# Reading a three-helix binder against a C40 family peptidase

Target, a C40 family peptidase from Eubacteriales, possibly one domain of it: MPYQWGASGPDKFDCSGFTQYVFKHSVGVSIPRVSREQANFGSAISMGNYAPGDLVYFDTDGDGTTNHVGIYVGNSKFIHCSGTQTNPNKVKVDNLTSSYWSKVLLGARRFV

Starting binder, a 67-residue minibinder: QNSPKAVKILITIIIIAAKIAAKKKKGKKGKKKKVEELLKKLERLLKEGKPDVETLTELLIDFLESQ

In silico complex, binder last:
């Protein structure tokens, strides 16, 4: 097995660290560390025209700025990490059409 | 968008999810078995040379729901 558990993995992720790690280690693309900067990187995608692999970004605090990101995977679903300093590494799948996520969705970017 | 790149992204995410679950499996033999099952299924898909985004996504979702 060419990959060994525990020897090469990161200890913690927040949302934008998760997306940064994924893009670098999957397709070799380096994206910014900070979610707000990720939301302005790459090519803009119009609402509803997402493709698997697109970054989706959100305002979950209601202040008009991006504070959360994830990766679209098709069928209105996105994958994200919601880990905190005290409870790291919660990988989750959620739906962009849900009441909550549809309200906080700001847009999408394409890097690949 | 291009399915080969999206496939690589999904594979990377599955491996991350497996690593996270493996680190949290202390004292939970059922979760260790689920991680082994996930990686075995992934390996089989890769050997067949036909992984697609939908199949990989469902594999990940089933795994996360079992956690």
């Amino acid at each position: 097995m060419p990959y060994q558990w525990g020897a090469s993995g990161p200890d913690k992720f927040d949302c934008s660290g998760f997306t940064q790690y994924v893009f670098k280690h999957s397709v070799g693309v380096s994206i910014p560390r900070v979610s707000r900067e990720q939301a302005n990187f790459g090519s803009a995608i119009s609402m509803g025209n997402y493709a698997p692999g697109d970054l989706v970004y959100f305002d979950t605090d209601g202040d008009g700025t991006t504070n959360h990101v994830g990766i679209y995977v098709g069928n209105s679903k996105f994958i994200h990490c919601s880990g905190t300093q005290t409870n790291p590494n919660k990988v989750k799948v959620d739906n962009l059409t849900s009441s909550y996520w549809s309200k906080v969705l700001l847009g999408a970017r394409r890097f690949v | 968008q291009n399915s080969p790149k999206a496939v690589k992204i999904l594979i990377t995410i599955i491996i991350i999810a497996a690593k996270i679950a493996a680190k949290k499996k202390k004292g939970k033999k059922g979760k260790k078995k689920k991680v082994e099952e996930l990686l075995k299924k992934l390996e089989r898909l890769l050997k067949e040379g036909k992984p697609d985004v939908e199949t990989l996504t469902e594999l990940l979702i089933d795994f996360l729901e079992s956690q």

## The site and the starting interface

Peptidases of this family commonly cut peptides of the bacterial cell wall. The surface used here combines a helical patch (Phe18, Tyr21, Val22, Phe23, His25, Ser26, Val27) with neighboring strands (Ile71, Val73, Lys77, Ile79, Val91, Val93) and loops carrying Asp11, Phe13, Pro52, Asn89 and Val112. It is largely greasy, with charged residues toward its edges.

The binder met it with helices 1 and 3. In helix 1, Ile9, Ile13 and Ile16 lay against the target's helices, while Lys23 formed a salt bridge with the target's Asp11. In helix 3, Thr57, Leu60, Ile61 and Leu64 covered the strands. Helix 2 sat mostly away from the target.

The structures and the effects on binding alike came from a prediction model's assessment of the interface; nothing was measured.

## Helix 3 on the strands, helix 1 on the target's helices

The first step combined Q1D, L39Y and I61L. The modelled interaction stayed about the same, and the starting design remained the current lead. Residue 61, in helix 3, rested on the target's Lys77 and Val93 both as isoleucine and as leucine, two side chains of similar size and greasiness. At the binder's N-terminus, Gln1 had grazed Pro52 and Arg110, and Asp1 grazed only Pro52. Residue 39 had no lasting contact in either form.

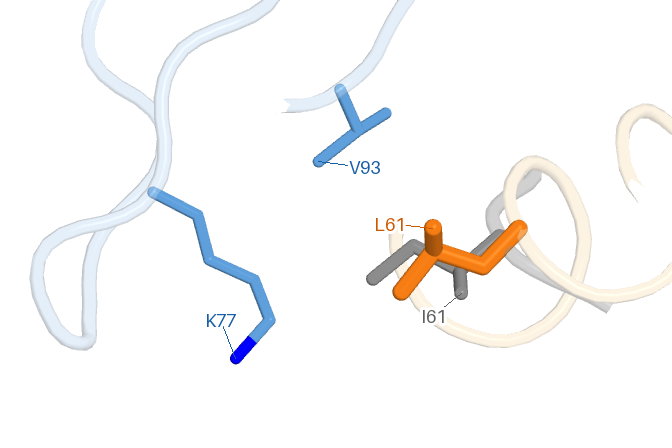
Close-up of I61L, with the old side chain gray, the new one orange and the target's Lys77 and Val93 blue. Here and below, any dashes link polar atoms that lie close in one sampled model; the description keeps to bonds found in a majority of the models.

The next step brought together I13W, K19W and T57F. It was computed to be strongly unfavorable, and the lead was kept. Ile13 had sat among the target's Phe18, Val22 and Ile79, Lys19 against Trp5, and Thr57 against Val73. None of the three new aromatic side chains could be placed reliably, so the contacts don't explain the loss. Lack of room for such large groups is one possibility, and the blame can't be divided among them.

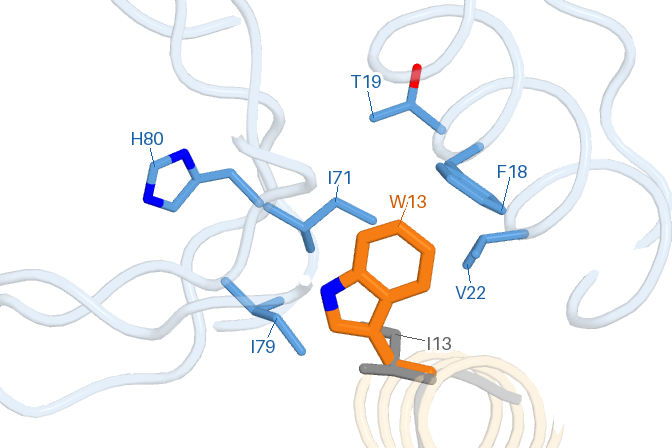
Close-up of I13W, with the target's Phe18, Thr19, Val22, Ile71, Ile79 and His80.

Q1E, T12Q and A18V were then made together on the same lead. The modelled interaction got weaker, and the set was dropped. In helix 1, residue 12 touched the target's His25 and Ser26 as threonine and still did as glutamine. Glu1 merely grazed Pro52, and residue 18 faced no target residue before or after. The visible losses were elsewhere: Ile9 came away from Ser26, and Lys19 from Trp5. The longer glutamine may have disturbed the fit nearby, but the step doesn't isolate it.

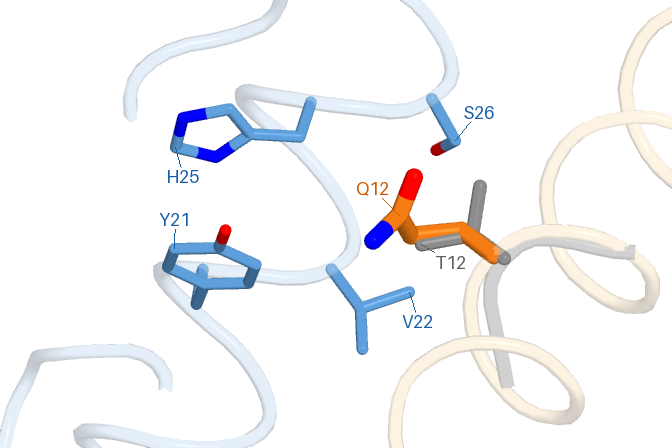
Close-up of T12Q, with the target's Tyr21, Val22, His25 and Ser26.

## The Pro52 end and the Trp5 side

The following step was a single replacement, A6V, near the start of helix 1. It was computed to be favorable, and the design with Val6 became the current lead. Residue 6 rested on the target's Pro52 before and after, and valine offers that greasy neighbor a larger nonpolar surface, which probably helped. Ile9 also gained Val112, and Leu64 gained Ile79 and Val93. Against that, Thr12 lost His25 and Ile61 lost Val93.

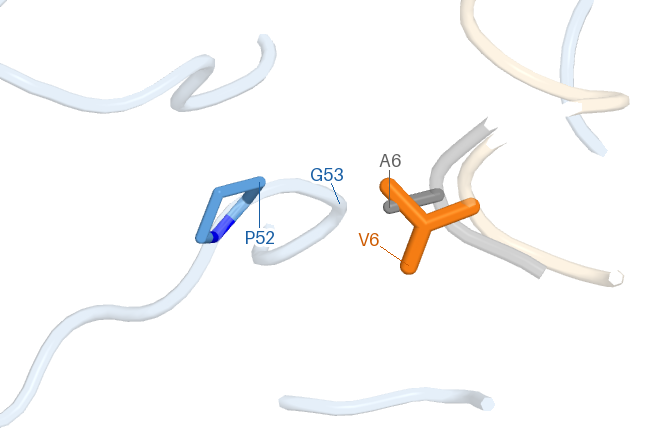
Close-up of A6V, with the target's Pro52 and Gly53.

On this new lead, L39Y was made alone in helix 2. The predicted binding hardly moved, and Leu39 stayed. Both side chains rested on the target's Trp5, so the exchange of an aliphatic group for an aromatic one kept the local contact. Further off, Ile61 regained Val93 while Glu65 lost its salt bridge with Lys77, a mixed result that fits the flat outcome.

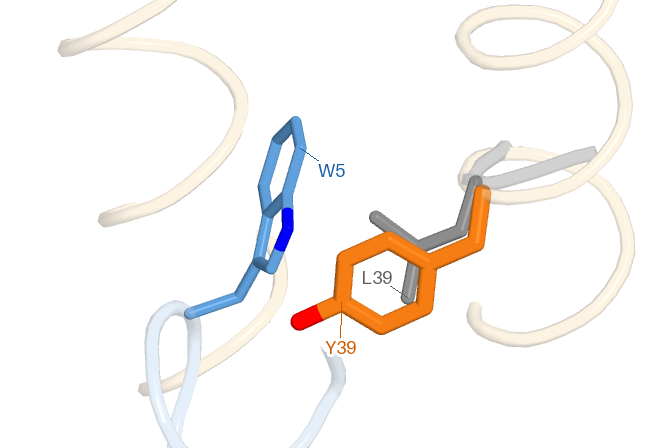
Close-up of L39Y, with the target's Trp5.

## Around Asn89, Val91 and Asp11

I11V, I20V and L60R came as a set. The modelled interaction got much weaker, and the lead was unchanged. Ile11 had no lasting contact, nor did Val11. Residue 20, late in helix 1, moved from the target's Asn89 to Val91. In helix 3, Leu60 had rested on Ile79, which Arg60 only grazed. Ile13 also lost Phe18, and Leu64 lost Val91, despite new contacts from Ile9 to Val27 and Gly53 and from Ile13 to Ile79. A charged side chain in place of a greasy one beside Ile79 is a likely contributor, though the set doesn't prove it.

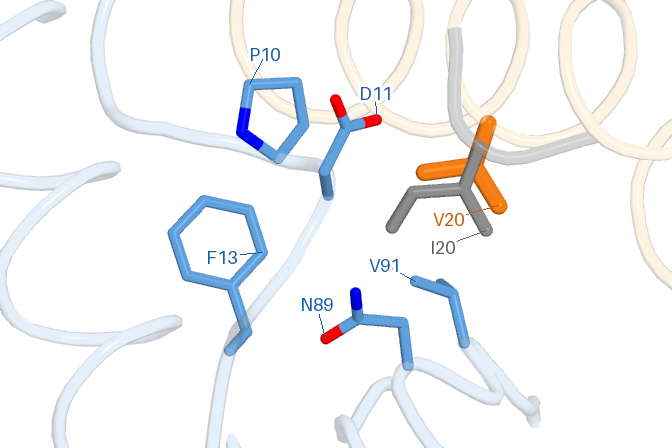
Close-up of I20V, with the target's Pro10, Asp11, Phe13, Asn89 and Val91.

K41E, a reversal of charge in helix 2, was made alone. It left the computed interaction about where it was, and Lys41 was retained. Neither side chain had a lasting target contact, which probably explains the indifference. Ile61 did pick up Val93, with no clear benefit.

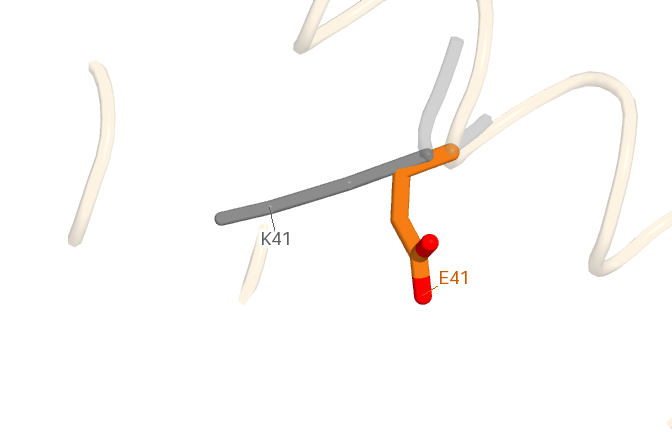
Close-up of K41E, where no target residue is close enough to be drawn.

K23R, near the end of helix 1, was also a lone replacement. Its predicted effect was negligible, so Lys23 stayed in the lead. Lysine had both rested against the target's Asp11 and formed a salt bridge with it. Arginine kept the salt bridge, and since both side chains are positively charged, either would be expected to suit an acidic partner.

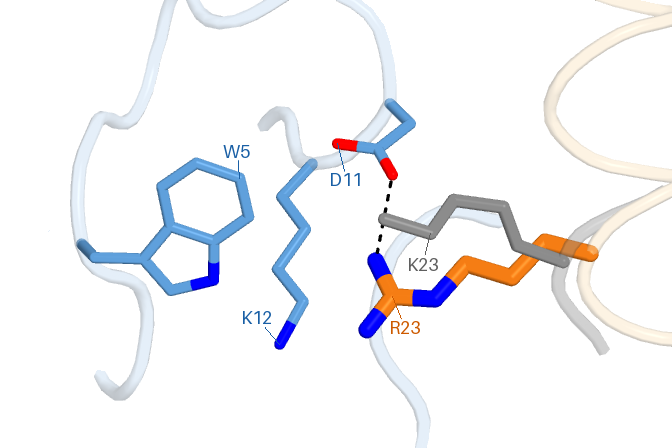
Close-up of K23R, with the target's Trp5, Asp11 and Lys12.

## Along helix 1, and the far side of helix 2

I16H, A22W and E43V were combined next. The modelled interaction was essentially level with the lead, which was not replaced. Ile16 had rested on the target's Phe18 and Tyr21. His16 kept both, added Met1, and hydrogen-bonded to that residue's backbone. Trp22 and Val43 had no lasting contact, like the residues they replaced. Thr12 gained His25 and Ala17 gained Val91, but Lys23 lost its salt bridge with Asp11. Gains and losses may have offset each other.

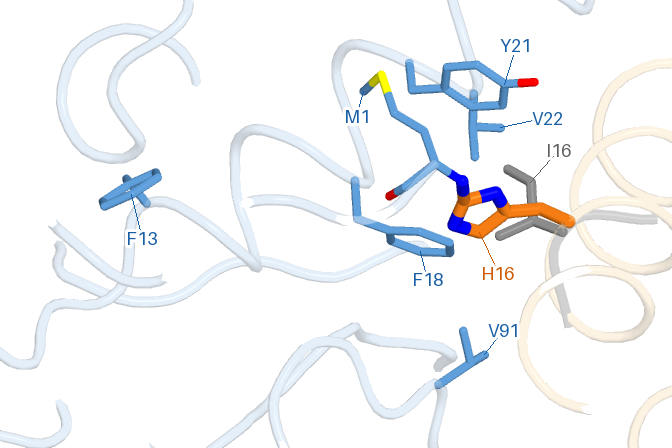
Close-up of I16H, with the target's Met1, Phe13, Phe18, Tyr21, Val22 and Val91.

K19G tested one position of helix 1 by itself. The predicted binding was again about the same, and Lys19 remained. The lysine had hydrogen-bonded to the backbone of the target's Gly9. Glycine, with no side chain to reach out, had no lasting contact. The lost bond therefore seems to have carried little weight in the model, although Ile61 gained Val93 at the same time.

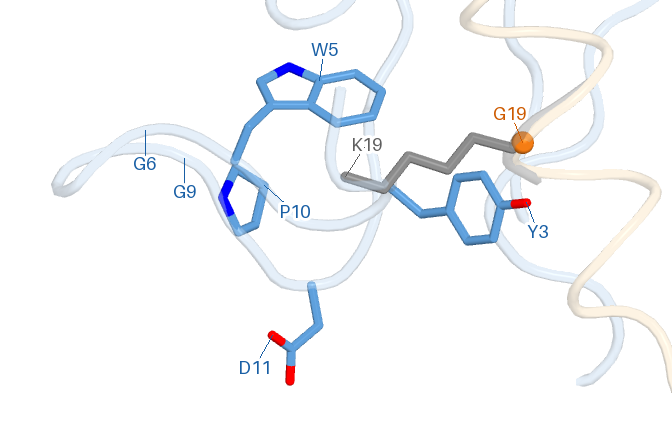
Close-up of K19G, with the target's Tyr3, Trp5, Gly6, Gly9, Pro10 and Asp11.

I9V, L39M and L46I followed together. No real change was computed, and the lead stood. Ile9 had touched the target's Phe23, Ser26 and Val112. The shorter valine kept the first two and lost Val112. Met39 gave up the contact with Trp5, and residue 46 had none in either form. Thr12 gained His25. The greasy character at residue 9 survived, which may be why the trimming was tolerated.

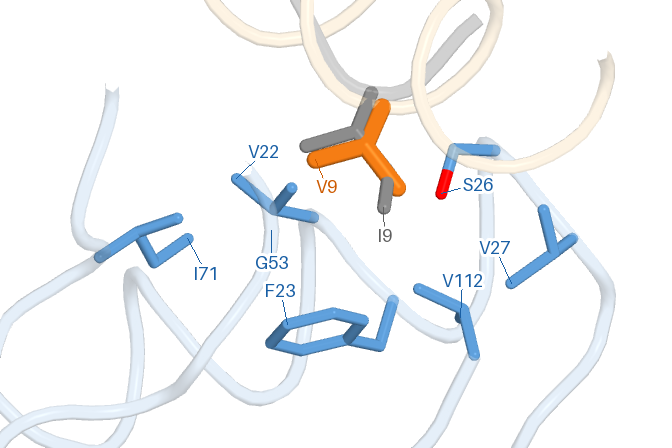
Close-up of I9V, with the target's Val22, Phe23, Ser26, Val27, Gly53, Ile71 and Val112.

E43Q, a single replacement in helix 2, removed a negative charge. The modelled interaction did not shift meaningfully, and Glu43 was kept. Neither form had a lasting target contact, so little effect would be expected. Ile61 gained Val93 here too.

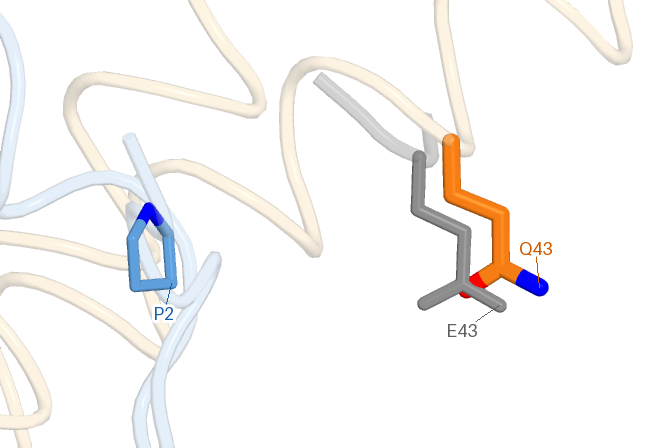
Close-up of E43Q, with the target's Pro2.

## Lys77, Phe18 and Asp11 revisited

K19V, K24N and I61Y were made together. The set was computed to be strongly unfavorable and was not carried forward. Tyr61 kept the target's Lys77 and added Val93, so its own contacts don't account for the result. Val19 exchanged the bond to Gly9 for contact with Trp5, while Asn24 lost the hydrogen bond that Lys24 had made to Asn87. In helix 3, Thr57 lost its hydrogen bond to the backbone of Val73, Leu64 lost Ile79, and Glu65 lost its salt bridge with Lys77. The bulkier tyrosine may have unsettled that helix, but this remains a guess.

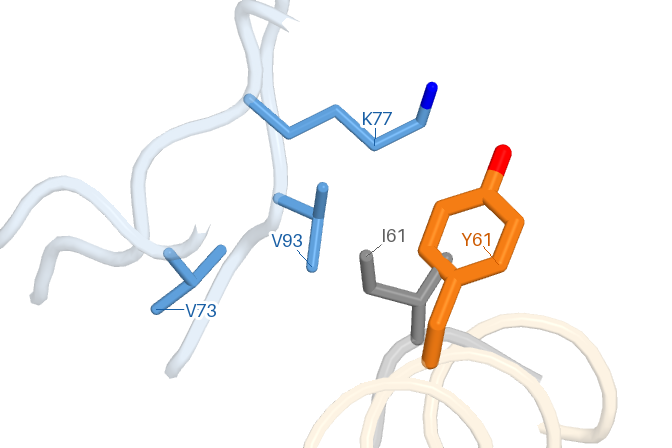
Close-up of I61Y, with the target's Val73, Lys77 and Val93.

I16W, K23N and L46V formed the next step. The modelled interaction got weaker, and the lead kept its isoleucine, lysine and leucine. Trp16 held Phe18 and Tyr21 and added Phe13 and Val91, while Thr12 gained His25 and Ile61 gained Val93. Asn23, however, had no lasting contact where Lys23 had bridged to the target's Asp11. Residue 46 was idle throughout. Loss of the positive charge opposite Asp11 is a plausible cause, but the tryptophan can't be cleared.

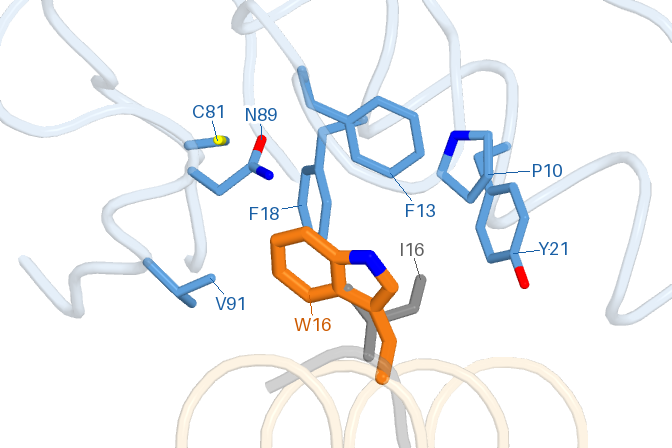
Close-up of I16W, with the target's Pro10, Phe13, Phe18, Tyr21, Cys81, Asn89 and Val91.

I13E, I16L and I61Q were then combined. This too was computed to be unfavorable, and the lead held. Ile13 had rested on the target's Phe18, Val22 and Ile71; Glu13 kept Val22, touched Ile79 and lost the other two. Leu16 held Phe18 and Tyr21 and added Phe13. Gln61 hydrogen-bonded to Lys77 and rested on Val93, and Thr12 gained His25. A negative charge amid greasy residues is the likeliest liability, though three replacements were made at once.

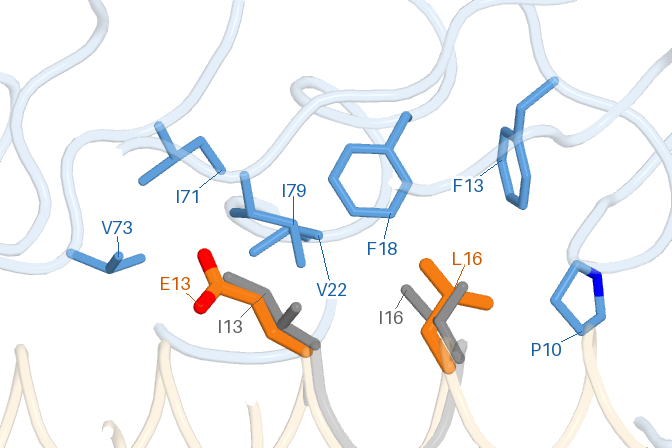
Close-up of I16L and I13E, with the target's Pro10, Phe13, Phe18, Val22, Ile71, Val73 and Ile79.

## From Gly9 to Pro52, then to Val91

K19N, L46I and E58D made up the following step. The predicted binding remained much the same, and the lead did not change. Asn19 lost the hydrogen bond to Gly9's backbone and only grazed the target's Trp5, Gly6 and Ala7. Residues 46 and 58 lacked lasting contacts before and after, while Ile61 gained Val93. As with glycine, losing lysine's bond at residue 19 brought no evident penalty.

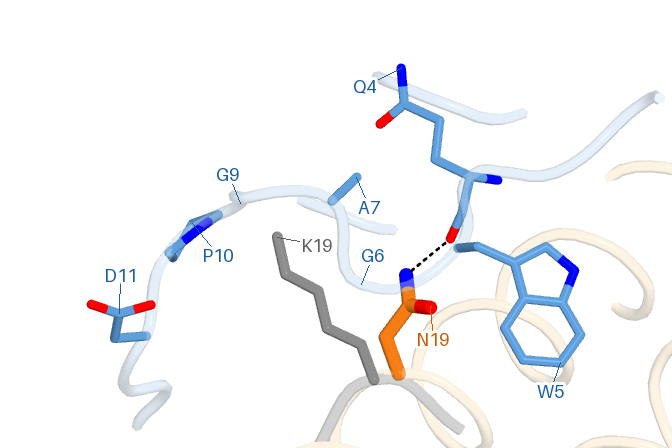
Close-up of K19N, with the target's Gln4, Trp5, Gly6, Ala7, Gly9, Pro10 and Asp11.

V6N, K8L and A18G came next, all in helix 1. The modelled interaction got much weaker, and Val6, Lys8 and Ala18 stayed in the lead. Asn6 still rested on the target's Pro52 and even hydrogen-bonded to its backbone. Residue 8 touched Ser26 in both forms, and residue 18 touched nothing. Thr12 gained His25 and Ile61 gained Val93, but Ile9 lost Val112, Leu64 lost Ile79, and Glu65 lost its salt bridge with Lys77. Polar asparagine may suit the greasy Pro52 less well than valine, but the contacts don't settle the cause.

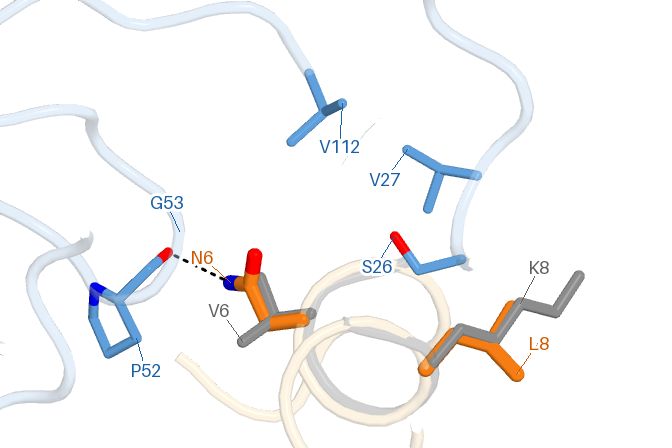
Close-up of V6N and K8L, with the target's Ser26, Val27, Pro52, Gly53 and Val112.

I15R, I20Q and T57S were made together on the same lead. The step was computed to be favorable, and all three replacements were carried forward. Arg15 had no lasting contact where Ile15 had touched the target's Tyr3 and Trp5. Ile20 had rested on Asn89; Gln20 hydrogen-bonded to the backbones of Asn89 and Val91 and lay against Val91. Ser57 kept threonine's hydrogen bond to the backbone of Val73 but not its packing there. Ile13 gained Ile79 and Ile61 gained Val73, while Lys24 came near the target's like-charged Lys90. Glutamine's polar side chain, able to hydrogen-bond, is a plausible source of the gain, but it was never tested alone.

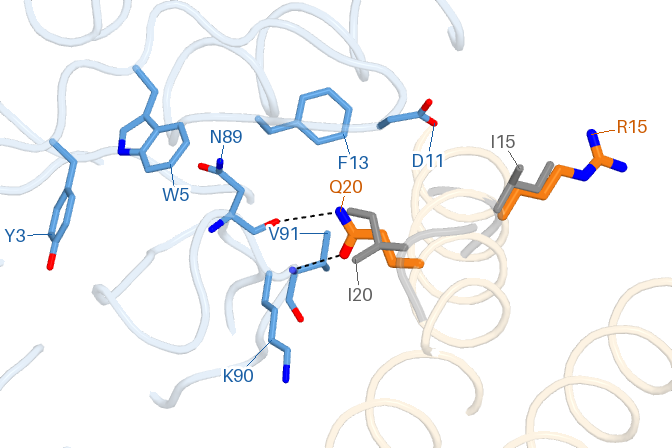
Close-up of I20Q and I15R, with the target's Tyr3, Trp5, Asp11, Phe13, Asn89, Lys90 and Val91.

## The final complex

The last lead was also the best design overall, predicted to bind better than the start. It carries A6V, I15R, I20Q and T57S.

Final binder: QNSPKVVKILITIIRIAAKQAAKKKKGKKGKKKKVEELLKKLERLLKEGKPDVETLSELLIDFLESQ

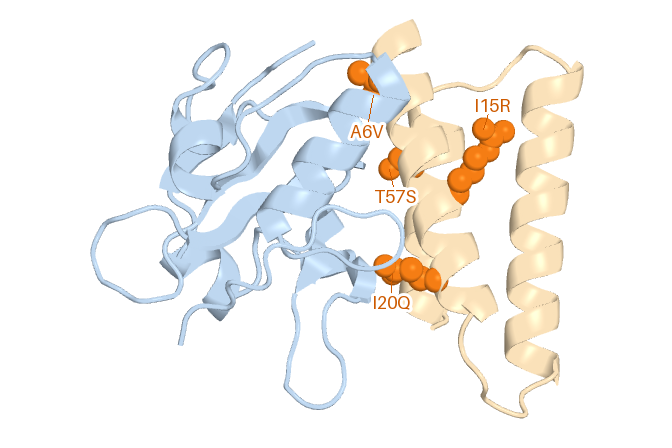
The whole final complex, with the target pale blue, the binder pale orange and the side chains that differ from the start shown as orange spheres.

## What this target wants from a binder

The predictions favor a greasy center with polar contacts around it. In helix 1, residue 13 sits among the target's Phe18, Val22, Ile71 and Ile79, and isoleucine is the safe choice. Glutamate and tryptophan there appeared only in losing combinations. Residue 9 needs a similar aliphatic side chain, with valine tolerated. Residue 16 should keep contact with Phe18 and Tyr21. Histidine passed in a neutral set, while leucine and tryptophan occurred in weaker ones without being isolated as the cause.

At Pro52, valine at residue 6 has the clearest support, because A6V was made alone. Asparagine there is suspect but unproven. Opposite Asp11, residue 23 should be lysine or arginine. Near Asn89 and Val91, glutamine at residue 20 looks promising.

On helix 3, leucine at residue 60 suits Ile79, and arginine is best avoided. Residue 61 accepts isoleucine or leucine, whereas tyrosine and glutamine came only with losses. A small hydroxyl-bearing residue at 57, threonine or serine, can hydrogen-bond to the backbone of Val73; phenylalanine belonged to a set that fared much worse. Leu64 and Glu65 also serve the interface, but neither was ever replaced.

Other positions offer more freedom. Residue 19 tolerated glycine alone and asparagine in a set, and the single replacements at 39, 41 and 43 changed little. The broader lesson is to judge a contact by its surroundings: several weaker designs gained contacts or hydrogen bonds, yet were still predicted to bind less well.